Q: What surface does the binder cover on this target, a YlbF family regulator from Bacillota?

A: A largely helical one, mixing polar side chains with aromatic and aliphatic patches. All structures and outcomes here are computed, not measured.

Q: The target sequence is: MLEIQKELDQFILTIKNTQVYKEYQLQKSKVKENPDLKRQLDQFRMRNYELQTKHCPDNLYDEMDCFQREYEQFREIPLVHDFLAAELALCRLVQEVSDGVMRAVAEDFE

The starting minibinder is: MSPRERLLALAEADRDPEAARRSDLPSTQSAPGRLIFHNFLQKLLQDPELSPEERRLARRALEVPLDDMFGFSRAVRELFRAVRARQ

Computed backbone of the complex, before any changes:
Amino acid sequence: MLEIQKELDQFILTIKNTQVYKEYQLQKSKVKENPDLKRQLDQFRMRNYELQTKHCPDNLYDEMDCFQREYEQFREIPLVHDFLAAELALCRLVQEVSDGVMRAVAEDFE
Amino acid sequence: MSPRERLLALAEADRDPEAARRSDLPSTQSAPGRLIFHNFLQKLLQDPELSPEERRLARRALEVPLDDMFGFSRAVRELFRAVRARQ
Repeated sequence: MLEIQKELDQFILTIKNTQVYKEYQLQKSKVKENPDLKRQLDQFRMRNYELQTKHCPDNLYDEMDCFQREYEQFREIPLVHDFLAAELALCRLVQEVSDGVMRAVAEDFE
Repeated sequence: MSPRERLLALAEADRDPEAARRSDLPSTQSAPGRLIFHNFLQKLLQDPELSPEERRLARRALEVPLDDMFGFSRAVRELFRAVRARQ
């Protein structure tokens, strides 16, 4: 147990009371109610990974350009757009918190 | 399992599309998955068995912007190649 565990738990509750966190939870629940959209998002993520792993055929068919256009259209669906924006916003908040802690103590390690 | 041992396992899974599908690698194609992988990379930098080249490549992956999934995938694959080359 950390010496500051109580303070950490309280800080985590503060994060969970932010509008960024609440918006993500709302949008996540909306996507869960639309399993077809969830499935399509997972398929786009899998296809993106697979295109990145293809050993170099020069990809004469512009598969990445085609994928990007399809994904841009998919992202324009309001539920998808709102979910991805909320997801990224929460990830950025978490990243800023982590970076802030590191910056605060990094000077003391010098 | 050390962070470097886990990295090697991921690098080996990345060579086989079927194994990669079952691993945590596809999740790195989302912002939350990338963020979780960032935490793993930070632990990896503390592993004393990491070579200078592997350390440099892990730092490059950490510098890729959070929403740049293509850039992140490329940087991680360079790291995978380096860790496999030492085996």

In a binder loop, Leu25 rests on the target's Tyr49, while Gln29 lies against the target's Arg45 and Tyr49 and hydrogen-bonds to Asn48. With L25I/Q29I, would the complex be more or less stable?

A: Less stable, by prediction, with no reliable placement of the binder. Isoleucine cannot make glutamine's side-chain hydrogen bond, which may matter.

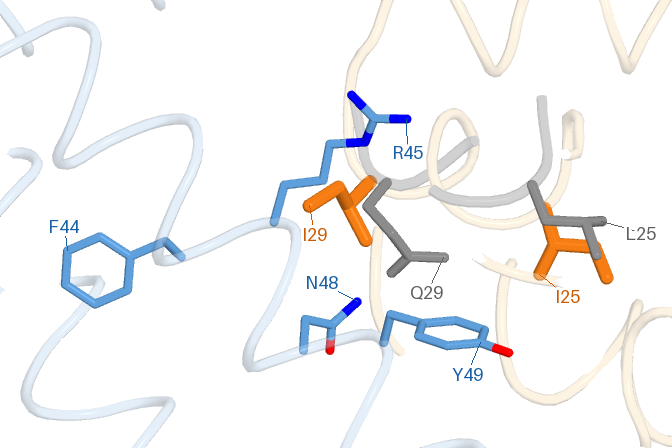
L25I/Q29I near the target's Arg45, Asn48 and Tyr49, with old side chains gray, new ones orange and target residues blue. Dashes in these pictures mark polar contacts in a single prediction; the discussion ignores those that don't recur across predictions.

Q: Binder Arg77, in helix 5, touches the target's Gln52 and Thr53 and hydrogen-bonds to the Gln52 backbone. Does Q29E/R77L reduce predicted binding?

A: No, it holds. Glu29 keeps glutamine's contacts and adds a backbone hydrogen bond to the target's Arg45. Leu77 packs but loses the hydrogen bond, and binder Arg21 loses its salt bridge to the target's Glu50. Gains and losses may cancel.

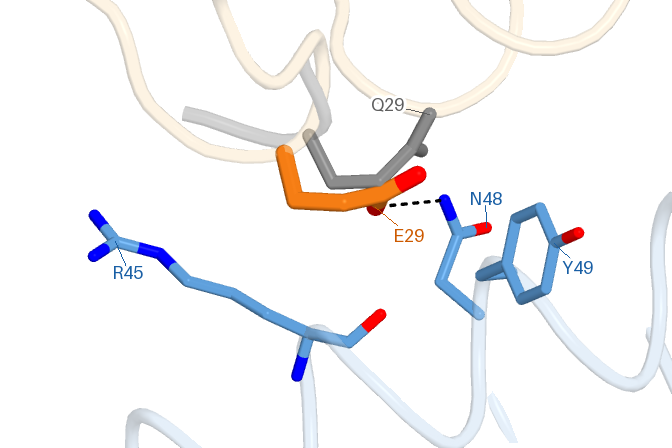
Q29E beside the target's Arg45, Asn48 and Tyr49.

Q: Binder Leu35, in helix 3, contacts the target's Cys91 and Val94; Phe70, in helix 5, contacts the target's Asn48, Gln52 and Gln68. Is L35N/F70W predicted to bind more strongly?

A: No, it appears weaker, with no dependable pose. Asparagine may suit the nonpolar patch poorly, or tryptophan may be too bulky.

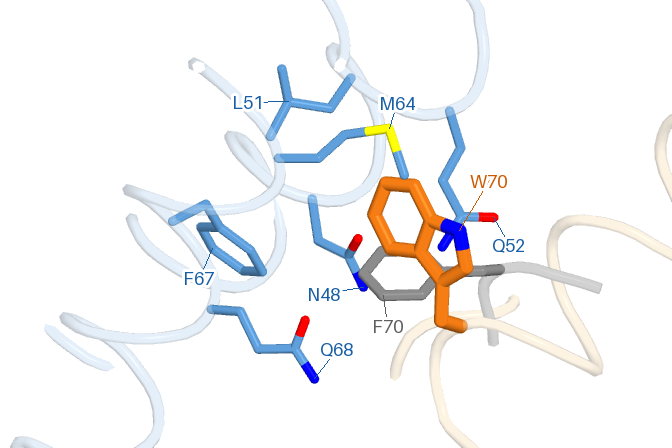
F70W near the target's Asn48, Gln52 and Gln68.

Q: The binder's loop residue Ser30 touches the target's Arg45, and Ala31, in helix 3, touches the target's Cys91. What consequence does S30A/A31M have?

A: Predicted binding weakens, and the pose becomes uncertain. Losing the hydroxyl or crowding alanine's spot could be responsible.

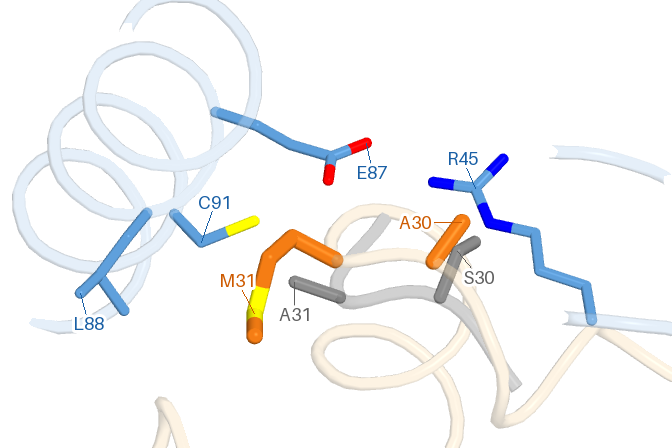
S30A/A31M near the target's Arg45 and Cys91.

Q: Binder His38, along the helix from Leu35, only grazes the target's Gln95. Would L35M/H38L make the complex more or less stable?

A: About equally stable in the model. Met35 keeps the target's Cys91 and Val94 and reaches Gln95, Leu38 remains marginal, and binder Ala31 loses Cys91. Methionine plausibly supplies similar nonpolar bulk.

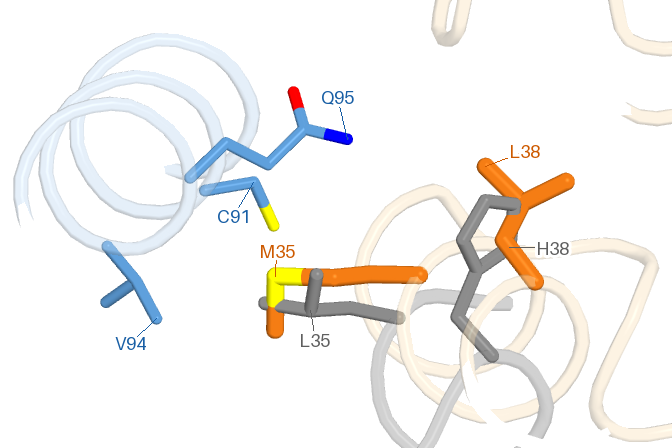
L35M/H38L beside the target's Cys91, Val94 and Gln95.

Q: Binder Gln29 and Phe70 both contact the target's Asn48. Does Q29H/F70L reduce binding?

A: Yes, it is predicted to, and no clear pose emerges. Histidine may not reproduce glutamine's hydrogen-bond geometry, though leucine could also contribute.

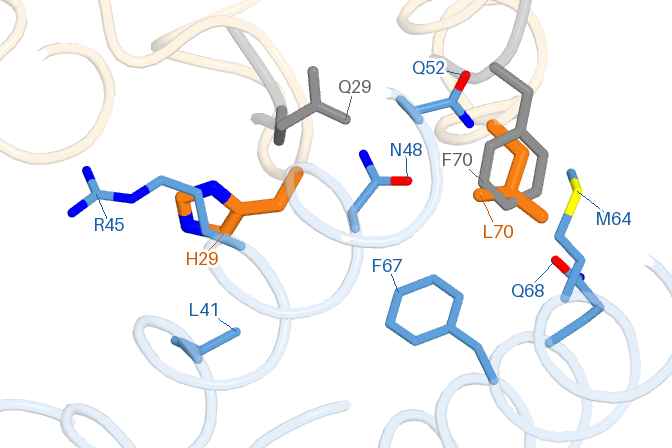
Q29H/F70L near the target's Arg45, Asn48 and Gln52.

Q: Binder Glu12, in helix 1, has no lasting target contact. Is E12M/Q29E predicted to bind more strongly?

A: Yes, far more strongly, and it becomes the parent sequence. Glu29 packs against the target's Arg45, Asn48 and Tyr49, hydrogen-bonding to Asn48 and, through backbone, Arg45. Binder Phe70 and Ser73 gain hydrogen bonds to the target's Gln52 and Asn48, respectively. A negative charge may suit Arg45, but Q29E/R77L made no headway and Met12 makes no steady contact, so neither replacement earns sole credit.

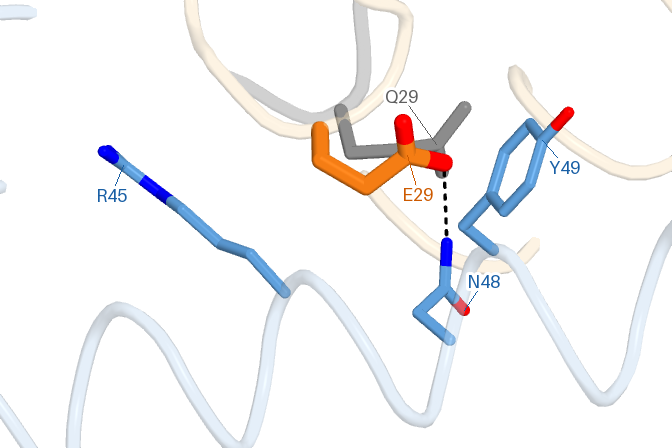
Q29E against the target's Arg45, Asn48 and Tyr49.

Q: In binder helix 5, Met69 contacts the target's Asn48, Phe67 and Tyr71, while Ser73 bonds to Asn48 and touches Gln52. What does E29G/M69I/S73G do to binding?

A: It is predicted to weaken, and the binder shifts. Gly29 has only a backbone bond to the target's Asn48, Ile69 loses the target's Phe67, and both Ile69 and Gly73 make backbone bonds to Gln52. These probably cannot offset the lost side-chain contacts.

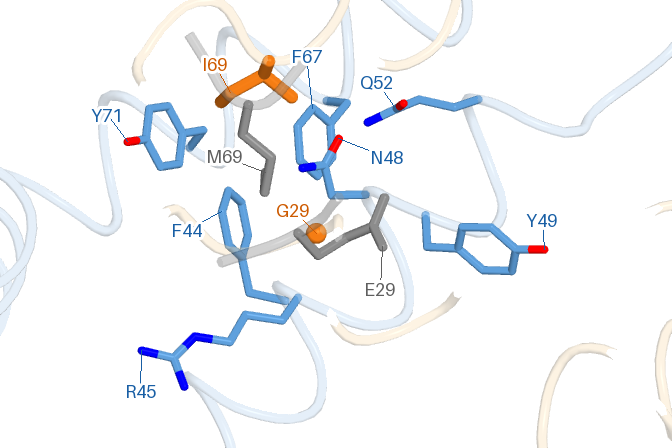
E29G/M69I near the target's Asn48, Phe67 and Tyr71.

Q: The binder's loop residue Asp67 rests on the target's Leu88, and Phe70 now contacts the target's Gln52, Met64, Phe67 and Gln68. Would E29Y/D67N/F70L leave the complex more or less stable?

A: Much less stable, the prediction says, with no trustworthy pose. Removing negative charges near the target's Arg45 and Arg92 may hurt, as may the altered shapes.

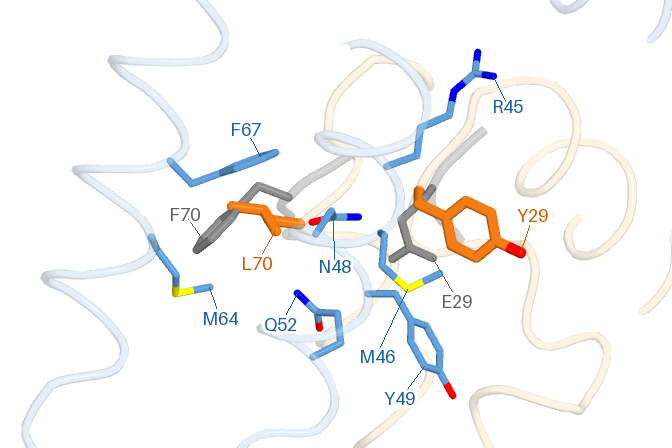
E29Y/F70L near the target's Arg45, Asn48 and Phe67.

Q: Binder Ser30 now just brushes the target's Arg45, while Pro32, in helix 3, sits against the target's Glu87 and Cys91. Does S30D/P32D reduce binding?

A: Yes, sharply in the model, and the placement is unresolved. Asp32 might be repelled by Glu87, and it lacks proline's rigidity.

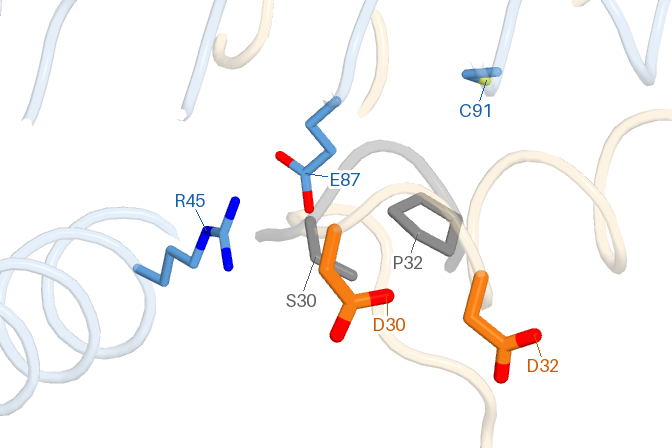
S30D/P32D near the target's Arg45, Glu87 and Cys91.

Q: Neither binder Arg6, in helix 1, nor Gln42, in helix 3, steadily touches the target. Is R6Q/Q42K predicted to bind more strongly?

A: No, it appears comparable. Gln6 stays out of contact, while Lys42 forms a salt bridge with the target's Asp99. Such peripheral pairs often contribute little because water competes for them.

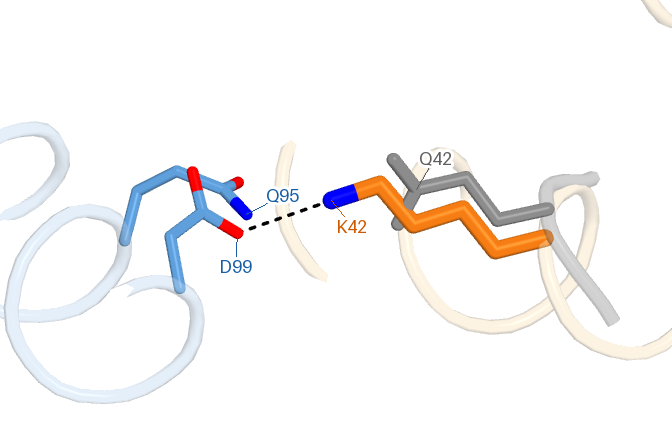
Q42K beside the target's Gln95 and Asp99.

Q: Binder Pro17, in helix 2, has no regular target contact, whereas Glu29 bonds to the target's Arg45 and Asn48. What follows from P17G/E29A?

A: Predicted binding becomes far weaker, with no settled pose. Alanine lacks glutamate's polar tip, and glycine could loosen the helix.

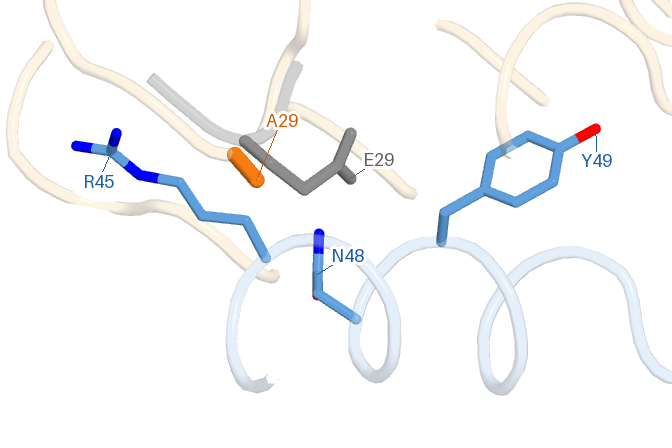
E29A near the target's Arg45, Asn48 and Tyr49.

Q: Binder Leu35 now covers the target's Cys91, Val94 and Gln95. With E29D/L35G, would the complex be more or less stable?

A: Far less stable as computed, and the pose is unreliable. Aspartate keeps the charge but may be too short, while glycine removes the nonpolar cover.

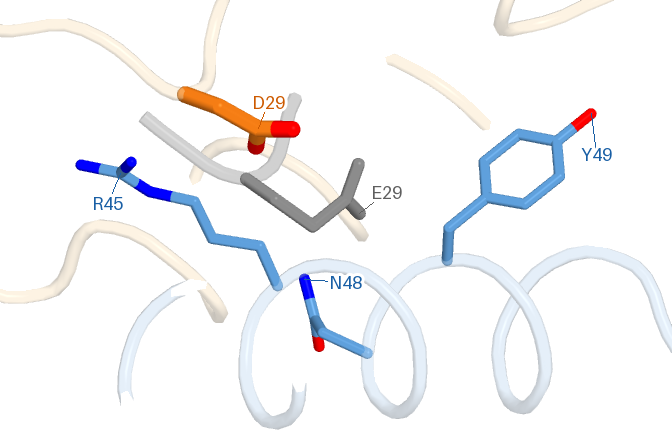
E29D near the target's Arg45, Asn48 and Tyr49.

Q: Binder Ala31 and Pro32 both lie against the target's Glu87. Does A31K/P32F reduce binding?

A: Yes, greatly, according to a prediction that cannot place the binder with certainty. Lysine could complement Glu87, but this close approach probably needs compact side chains.

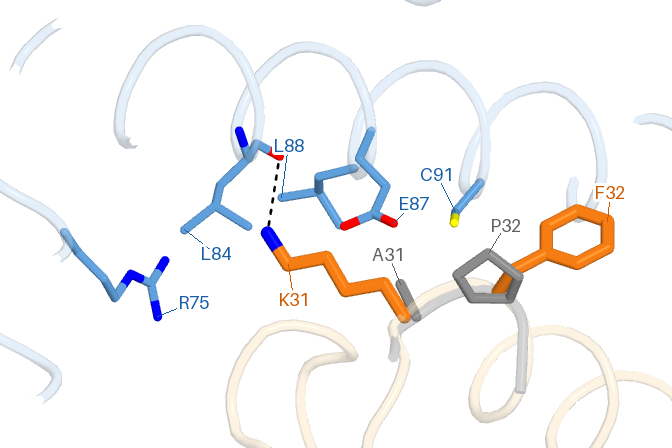
A31K/P32F near the target's Glu87, Leu88 and Cys91.

Q: In binder helix 5, Arg74 skims the target's Gln52 and Met64, and Arg77 contacts the target's Tyr49, Gln52 and Thr53. Is L35A/R74L/R77S predicted to bind more strongly?

A: No, it appears much weaker, without a convincing pose. Shortening binder positions 35 and 77 may sacrifice packing that methionine and leucine, respectively, preserved.

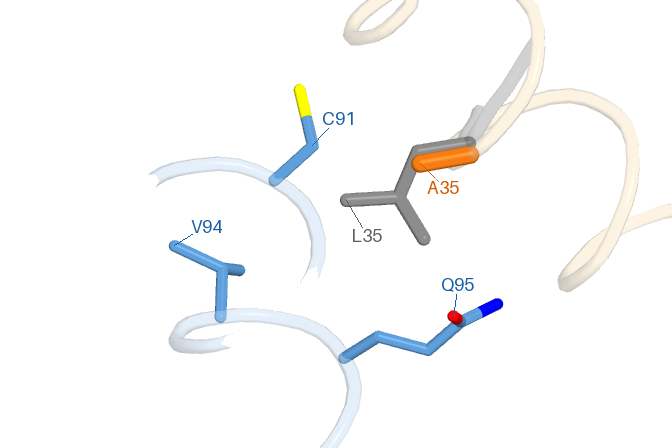
L35A near the target's Cys91, Val94 and Gln95.

Q: Binder Ser23, in helix 2, lacks steady target contact, like Gln42, while Phe70 spans the target's Gln52, Met64, Phe67 and Gln68. What consequence does S23A/Q42K/F70V have?

A: Predicted binding strengthens, making this the parent sequence. Val70 keeps the backbone bond to the target's Gln52 and packs on Phe67 and Gln68. Lys42 only grazes the target's Gln95 and Asp99, and Ala23 has no steady contact. These contacts do not explain the gain.

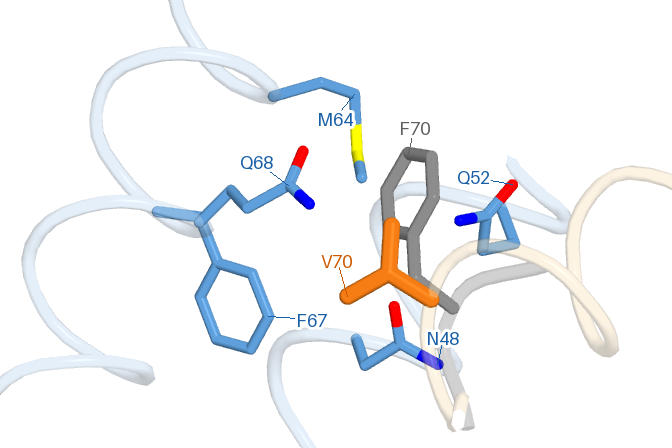
F70V near the target's Gln52, Phe67 and Gln68.

Q: Binder Val70 holds those contacts, while Phe80, further along helix 5, has no lasting ones. Would V70F/F80L make the complex more or less stable?

A: More stable, by prediction, and both are kept. The binder shifts: Phe70 meets the target's Phe67, Gln68, Tyr71 and Glu72, and Leu80 reaches the target's Gln52. Binder Leu10 gains the target's Tyr49 and Thr53, though Glu29 loses its earlier hydrogen bonds. Since the previous parent also had Phe70, the ring alone is an unlikely explanation; Leu80 may permit the new seating.

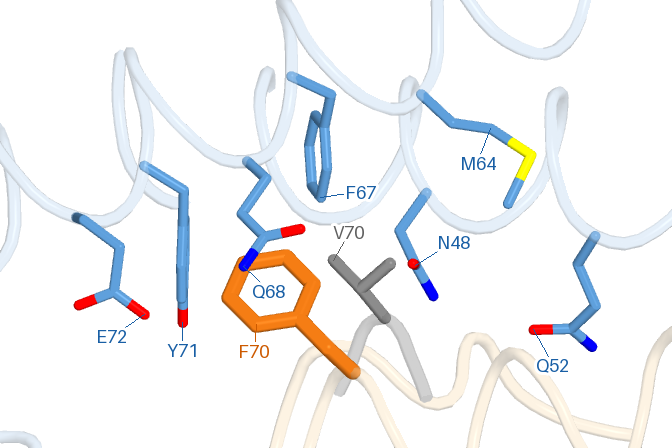
V70F near the target's Phe67, Gln68, Tyr71 and Glu72.

Q: Which design is best overall?

A: This last variant, carrying E12M/S23A/Q29E/Q42K/F80L. It is predicted to bind far better than the start, with a confidently modelled interface.

Its sequence is: MSPRERLLALAMADRDPEAARRADLPSTESAPGRLIFHNFLKKLLQDPELSPEERRLARRALEVPLDDMFGFSRAVRELLRAVRARQ

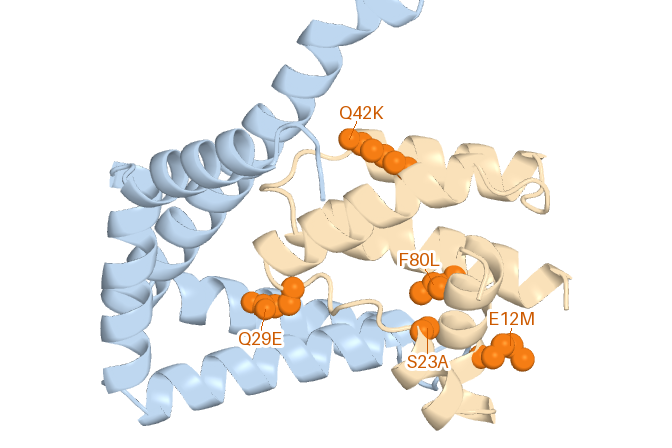
The final complex, with the target pale blue, the binder pale orange and side chains that differ from the start as orange spheres.

Q: What does this target want from a binder?

A: The predictions favor glutamate at binder position 29, which ends up salt-bridged to the target's Arg45 and hydrogen-bonded to Tyr71. Nearby, binder Ser27 and Thr28 hydrogen-bond to the target's Asn48.

Around the target's Cys91, they favor compact Ala31 and Pro32 and leucine or methionine at binder position 35, with binder Asp67 pairing with the target's Arg92. The target's Phe67 and Tyr71 take nonpolar packing from binder Met69 and Phe70, although valine also serves at 70. Binder Leu10, Arg77 and Leu80 cover the target's stretch from Tyr49 to Lys54.

The predictions disfavor variants with short or nonpolar side chains, or rings, at binder position 29, bulk or charge at 31 and 32, and small or polar residues at 35. Because replacements always come in groups, each preference remains an inference.